# Designing a minibinder against an mRNA interferase

The target was an mRNA interferase from a Deltaproteobacteria bacterium.

Target sequence: MAGSSTAVARPRRGDVWLVALDPTVGSEIRKTRPAVIVQNDHSNRTASTTIVAPVTSRARSRLYPNEAFVRAGEGGCRLDSIVLARQIRCVDHARLVRRLGKLRPLTLAAVDRALLITLGLIDL

Starting binder: GLSEKEKKEIRKIIIALSYAVYEVSLELSGKVEDKSPKIYDKIDEIGAEAIPALLELYEEVKNDQ

Folding the sequences together gives this model.
């Protein structure tokens, strides 16, 4: 690997990155798409992997408890979108294509709530 | 102390309130987004602080003796 002049910026929690998710199996979300970095920043600095919550365009008006809304333009998302906490995934840094932006604090708080529900850390 | 049934009921209300905070904050910020950056930022700050505060209250209720 070349020196620091070729280093890719490291992911930070709350960033939105374009992430290559293929190959996948079954109902795992596919393609190269925006995803929110949800791994803690200590691990983001030191590990070769991070954890992402993929983003998809909003197809429906109903928002499930394990989802968080992202307004068009936020974090580099072109359309009104949903963060799919149910599809969180550990990915190698090689899957990270480029940084698109960063979520506002309100949106990240909603993502955090969706993660807690998804992981069974709070009950509905 | 609270009964287990009361704890369950109250925690459901706290979660519902956390969703209402999010929805209202999103609507309010959308109305001022291009017109008042100061108010937009304040709405964002309040919502971002309120949601985790409500989840902390959820935990306090869950653990009440």

Every structure and every effect on binding here was computed, from a model's judgment of the predicted interface, and none was measured.

## I15→L, Y40→L, I51→A and L55→N

We began with four substitutions. On the binder's first helix, I15 grazed the target's tail, I122 to L124. On its second, Y40 hydrogen-bonded to target R104, while I51 and L55 rested on target A109 and R113. This mutant underperformed in silico. The model could not place it reliably, so no single cause stood out.

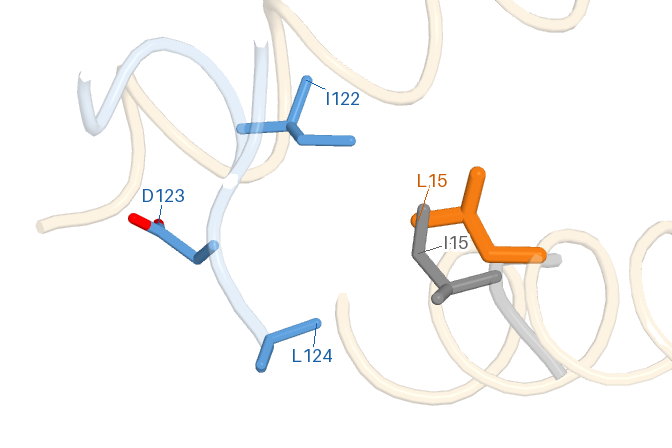
I15→L overlaid on the earlier pose near target I122, D123 and L124, with the old side chain gray, the new one orange and target residues blue. The close-ups each come from a single predicted structure, whose polar contacts are dashed; the text follows the consensus of the predictions, so the two can differ.

## E23→L, G47→R and L55→F

Binder E23 and G47 only brushed target L63 and L106, respectively, and L55 lay against target R113. Predicted binding was weaker. No dependable complex emerged, though the added bulk at 47 and 55 may have crowded the interface.

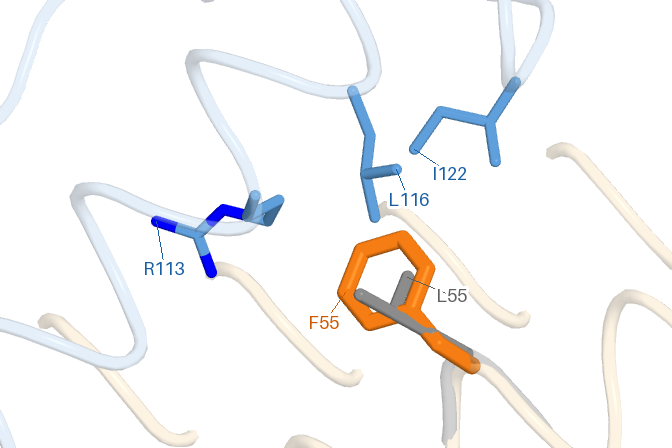
L55→F overlaid on the earlier pose, with target R113, L116 and I122.

## R11→F, L26→A, D44→N and I51→M

Here, binder R11 skimmed target D123, L26 leaned on F69 and I51 on A109. Binder D44 formed a salt bridge with target R104 and a hydrogen bond to the L106 backbone. The combination was computed to be unfavorable. Its position was uncertain, but shrinking L26 could have left target F69 exposed.

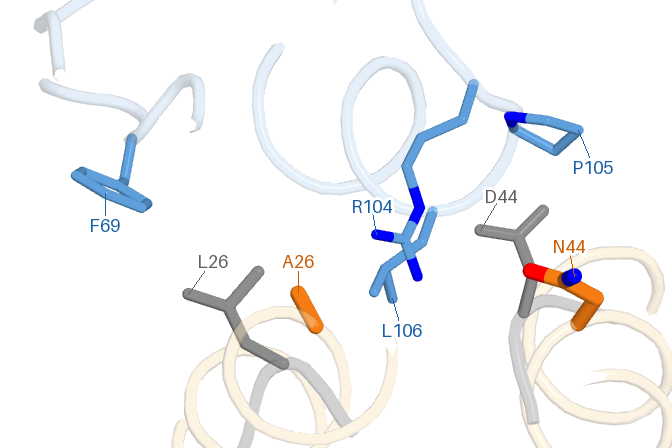
D44→N and L26→A overlaid on the earlier pose, with target F69 and R104 to L106.

## S18→W, Y19→W, A48→F and Y58→L

The backbone of binder S18 hydrogen-bonded to target R113, and Y19 lay against P65, R113 and I117. Binder A48 met target P105, while Y58 covered I122 and bonded to the D123 backbone. The mutant was predicted to bind worse. It found no convincing fit, perhaps because large rings had replaced small residues at 18 and 48.

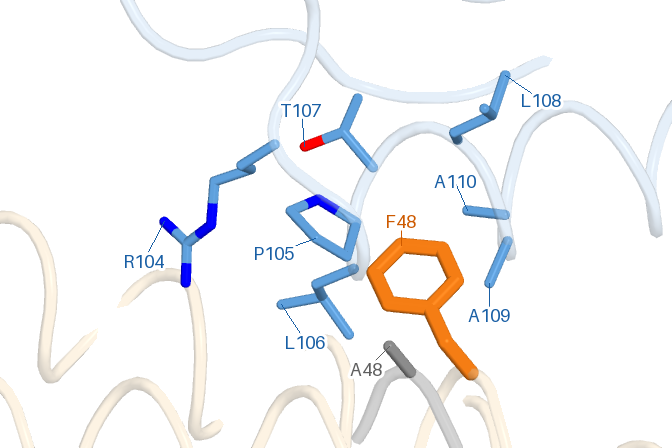
A48→F overlaid on the earlier pose, with target R104 through A110.

## I51→R

Now consider a single substitution at binder I51, which sat against A109 on a target helix. Arginine underperformed in silico. Without a trustworthy pose, we could only infer that a long, charged side chain suited this small nonpolar patch poorly, especially with target R113 nearby.

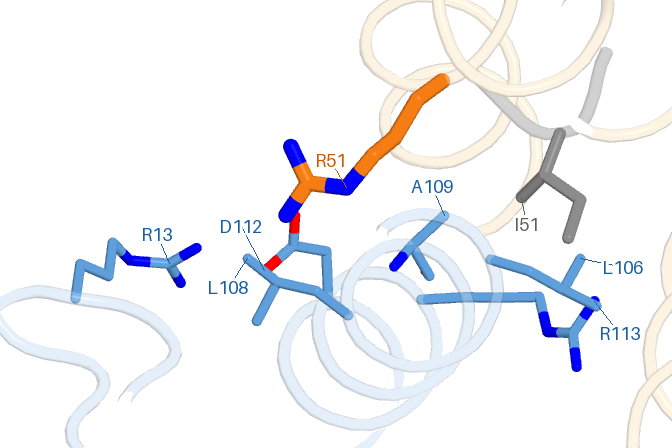
I51→R overlaid on the earlier pose, with target residues including A109, D112 and R113.

## S29→E

Binder S29, on the first helix, hydrogen-bonded to R104 in a target loop. With glutamate, predicted binding was stronger, and this mutant became the parent sequence. E29 formed a salt bridge with R104, and that pairing of charges probably explained the gain. Elsewhere, binder Y19 moved its hydrogen bond from the backbone of target P65 to that of L63, and S18 lost its bond to target R113.

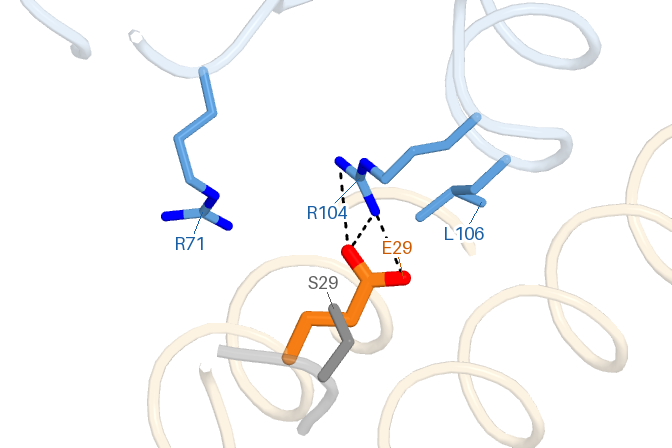
S29→E with target R71, R104 and L106.

## Y19→F, Y22→A and P52→Y

Binder Y19 now touched target L63 and R113. Y22 lay on target L63, L106 and A110 and bonded to the F69 backbone, while P52, on the second helix, hardly reached A109. The mutant was predicted to bind much more tightly, and all three substitutions were carried forward.

F19 settled against target P65, R113 and I117, and Y52 covered A109 and hydrogen-bonded to D112. A22 made little contact, but binder S18 regained its bond to target R113. Removing one ring may have let the helix seat better while another extended the interface, although their contributions could not be separated.

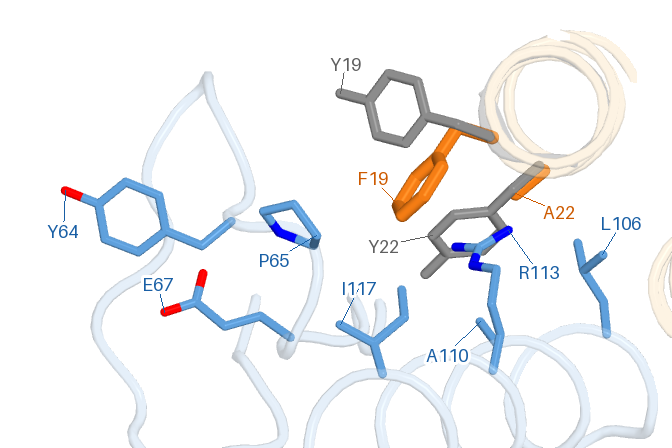
Y19→F and Y22→A with target residues including P65, L106, R113 and I117.

## Y58→R

Binder Y58, late in the second helix, rested on target I122 and hydrogen-bonded to the D123 backbone. Arginine was computed to be strongly unfavorable. The model no longer settled on a complex, suggesting that a flexible, charged chain could not replace a ring offering both nonpolar surface and a well-placed hydroxyl.

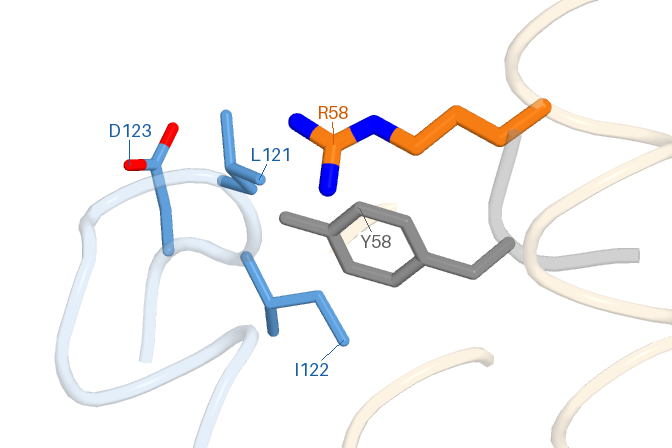
Y58→R overlaid on the earlier pose, with target L121, I122 and D123.

## I15→M, F19→Q, A22→N and Y52→G

In the parent sequence, I15 touched target I122, and A22 grazed L106 and R113. Binder F19 covered target P65, R113 and I117, and Y52 engaged A109 and D112. Predicted binding was far weaker. No reliable arrangement appeared, plausibly because two aromatic contacts had been removed at once.

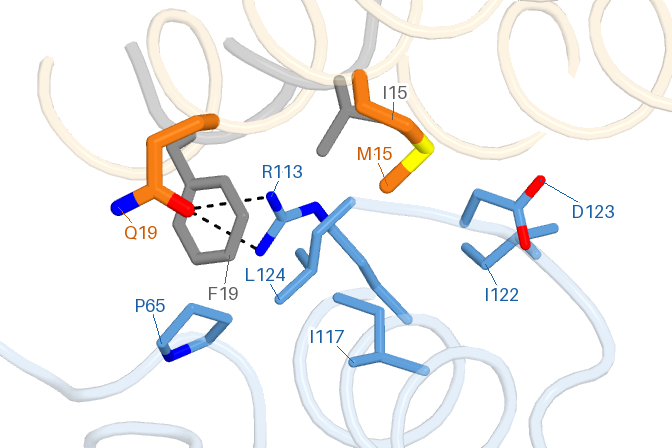
F19→Q and I15→M with target P65, R113, I117 and I122 to L124.

## F19→Q and E33→A

This mutant again replaced binder F19, which spanned target P65, R113 and I117, along with E33, which just reached target R71. It was predicted to bind more weakly than the parent sequence. Q19 hydrogen-bonded to R113 but gave up P65 and I117, and A33 made no lasting contact. The backbone bond to R113 also passed from binder S18 to I15. The likely lesson was that a polar bond did not repay the lost nonpolar packing.

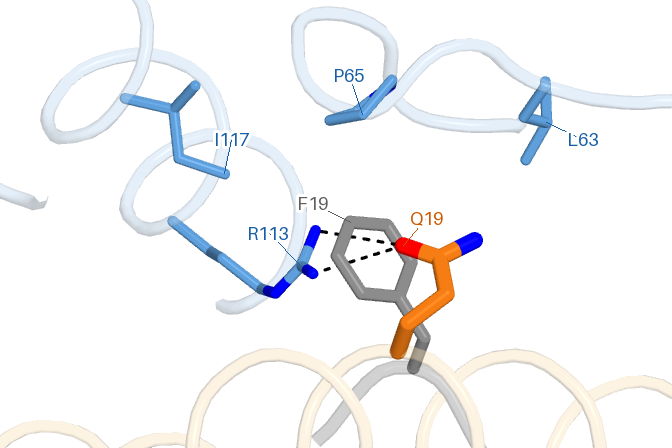
F19→Q with target L63, P65, R113 and I117.

## I51→E and Y58→M

Both positions lay on the binder's second helix, I51 against target A109 and Y58 against I122 and the D123 backbone. The pair underperformed badly in silico. The pose was unresolved, but a charge beside A109 and the missing tyrosine were both plausible causes, in line with the arginine mutants.

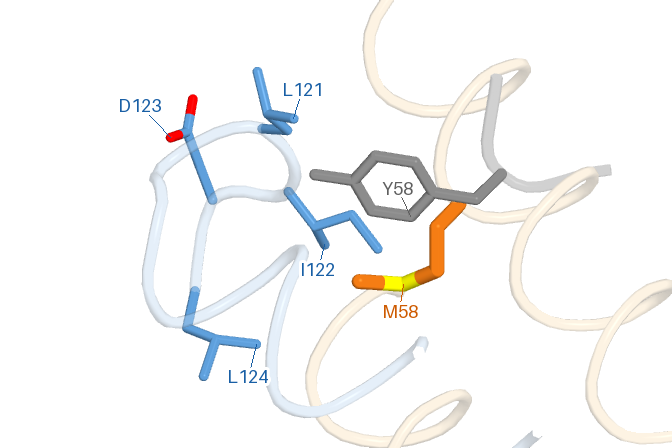
Y58→M with target L121 through L124.

## S25→A, L26→Y, Y40→A and D64→E

Binder S25 touched target L106, while L26 lay on F69 and L106 and bonded through its backbone to R71. Binder Y40 leaned on target R104, and D64, in a loop, had no steady partner. This mutant outperformed the parent sequence in silico and replaced it.

Y26 kept the packing and added hydrogen bonds to target T107 and the F69 backbone. A25 stayed on L106, A40 hardly touched R104, and E64 remained unengaged. Binder I15 also gained target L124. Tyrosine's new bonds offered the likeliest explanation, though it was never tested alone.

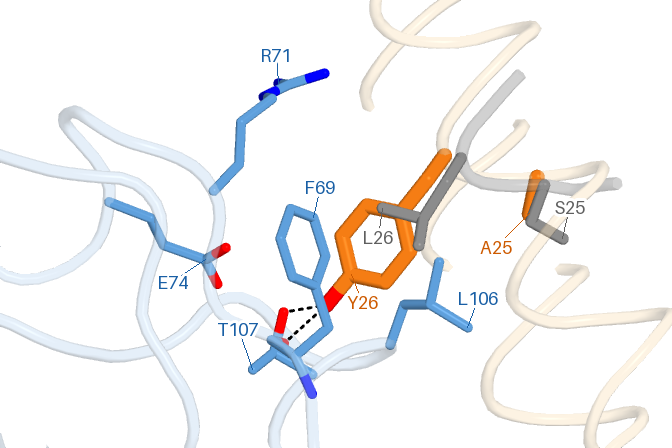
L26→Y and S25→A with target F69, R71, E74, L106 and T107.

## D44→E and L55→D

Binder D44 nestled against target R104 and L106, with a salt bridge to the former and a hydrogen bond to the latter's backbone. L55 rested on target R113. The mutant was predicted to bind far worse. E44 preserved the aspartate's contacts, but D55 left R113 for L116, and binder D41 lost its salt bridge to R104. A carboxylate beside a leucine was probably costly, and the longer glutamate may have disturbed D41.

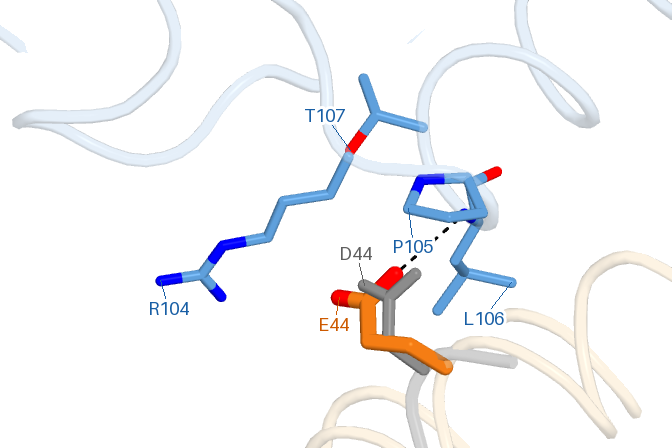
D44→E with target R104 through T107.

## D44→P and L55→V

The same binder positions changed again, D44 beside target R104 and L106, and L55 beside R113. This pairing was computed to be highly unfavorable. The model offered no credible placement. Proline may have distorted the second helix, and valine may have been too short.

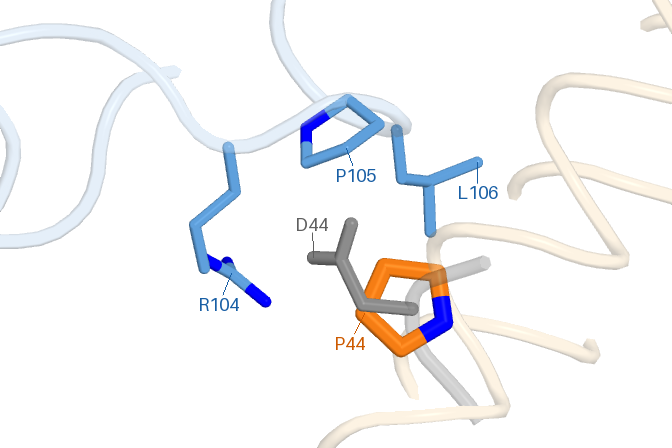
D44→P with target R104, P105 and L106.

## A40→M, D44→A, I51→M and Y52→K

Along the binder's second helix, A40 grazed target R104, D44 held R104 and L106, I51 met A109, and Y52 engaged A109 and D112. Predicted binding became much weaker.

M40 lay on R104 and M51 spread across A109, A110 and R113, but A44 kept only its packing on R104, and K52 had no stable partner. Binder Y26 lost its bonds to target F69 and T107, and D41 lost its salt bridge. Extra methionine contact apparently could not offset these losses.

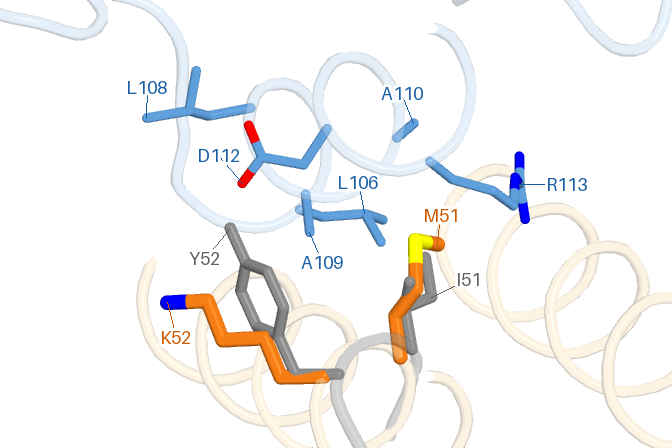
I51→M and Y52→K with target residues including A109, A110, D112 and R113.

## E33→A and D44→S

Binder E33 now formed a salt bridge with target R71, while D44 paired with R104 and bonded to the L106 backbone. The mutant was predicted to bind better and became the parent sequence.

Both salt bridges disappeared, and A33 had no steady contact. S44, however, bonded to the L106 backbone through both its side chain and its own backbone. Binder E29 gained packing on target R104, and the A40 backbone bonded to that arginine. A small hydroxyl residue may have allowed a closer approach, though the two substitutions shared the credit.

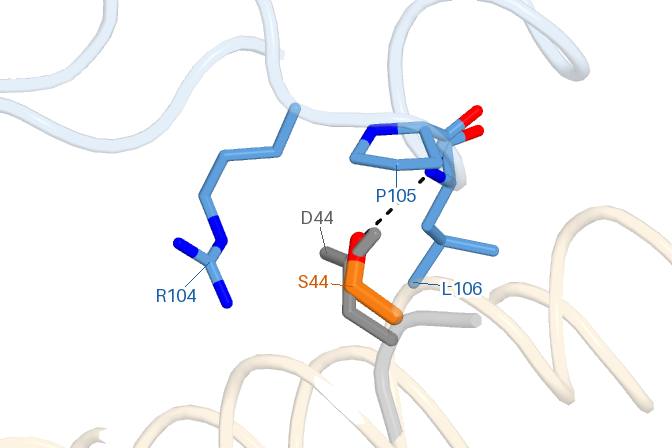
D44→S with target R104, P105 and L106.

## What this target wants from a binder

That mutant was the best overall, and it was predicted to bind far better than the starting design, with a confidently modelled interface.

Final binder: GLSEKEKKEIRKIIIALSFAVAEVAYELEGKVADKSPKIADKISEIGAEAIYALLELYEEVKNEQ

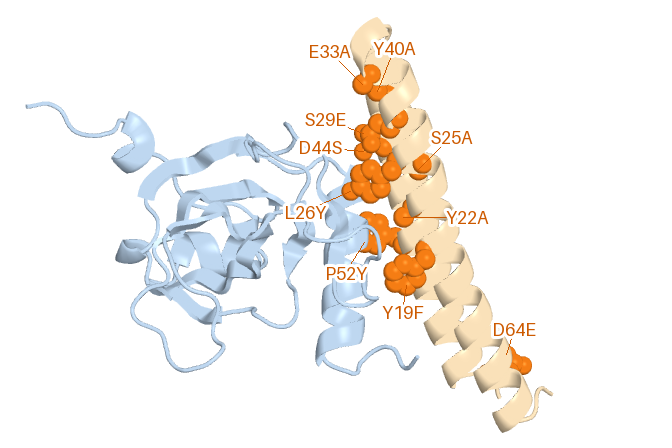
The final complex, with the target pale blue, the binder pale orange and side chains that differ from the start as orange spheres.

So what should we take away? The predictions favored aromatic residues at four binder positions: F19 on target P65, R113 and I117, Y26 on F69 and L106, Y52 on A109 and D112, and Y58 on I122. Each tyrosine also supplied a hydrogen bond. Nonpolar I15, I51 and L55 completed the binder's packing on the target's helix and tail, and S18 bonded to target R113.

Around target R104 to L106, the predictions favored acids at binder positions 29 and 41, serine at 44, and alanine at 25, 40 and 48. The salt bridge from binder 33 and the ring at 22 appeared dispensable.

They argued against charge at binder positions 51 and 55, glutamine at 19, proline at 44, and giving up the tyrosines at 52 and 58. Only S29→E, I51→R and Y58→R were tested alone, so the other preferences remained inferences from combined substitutions.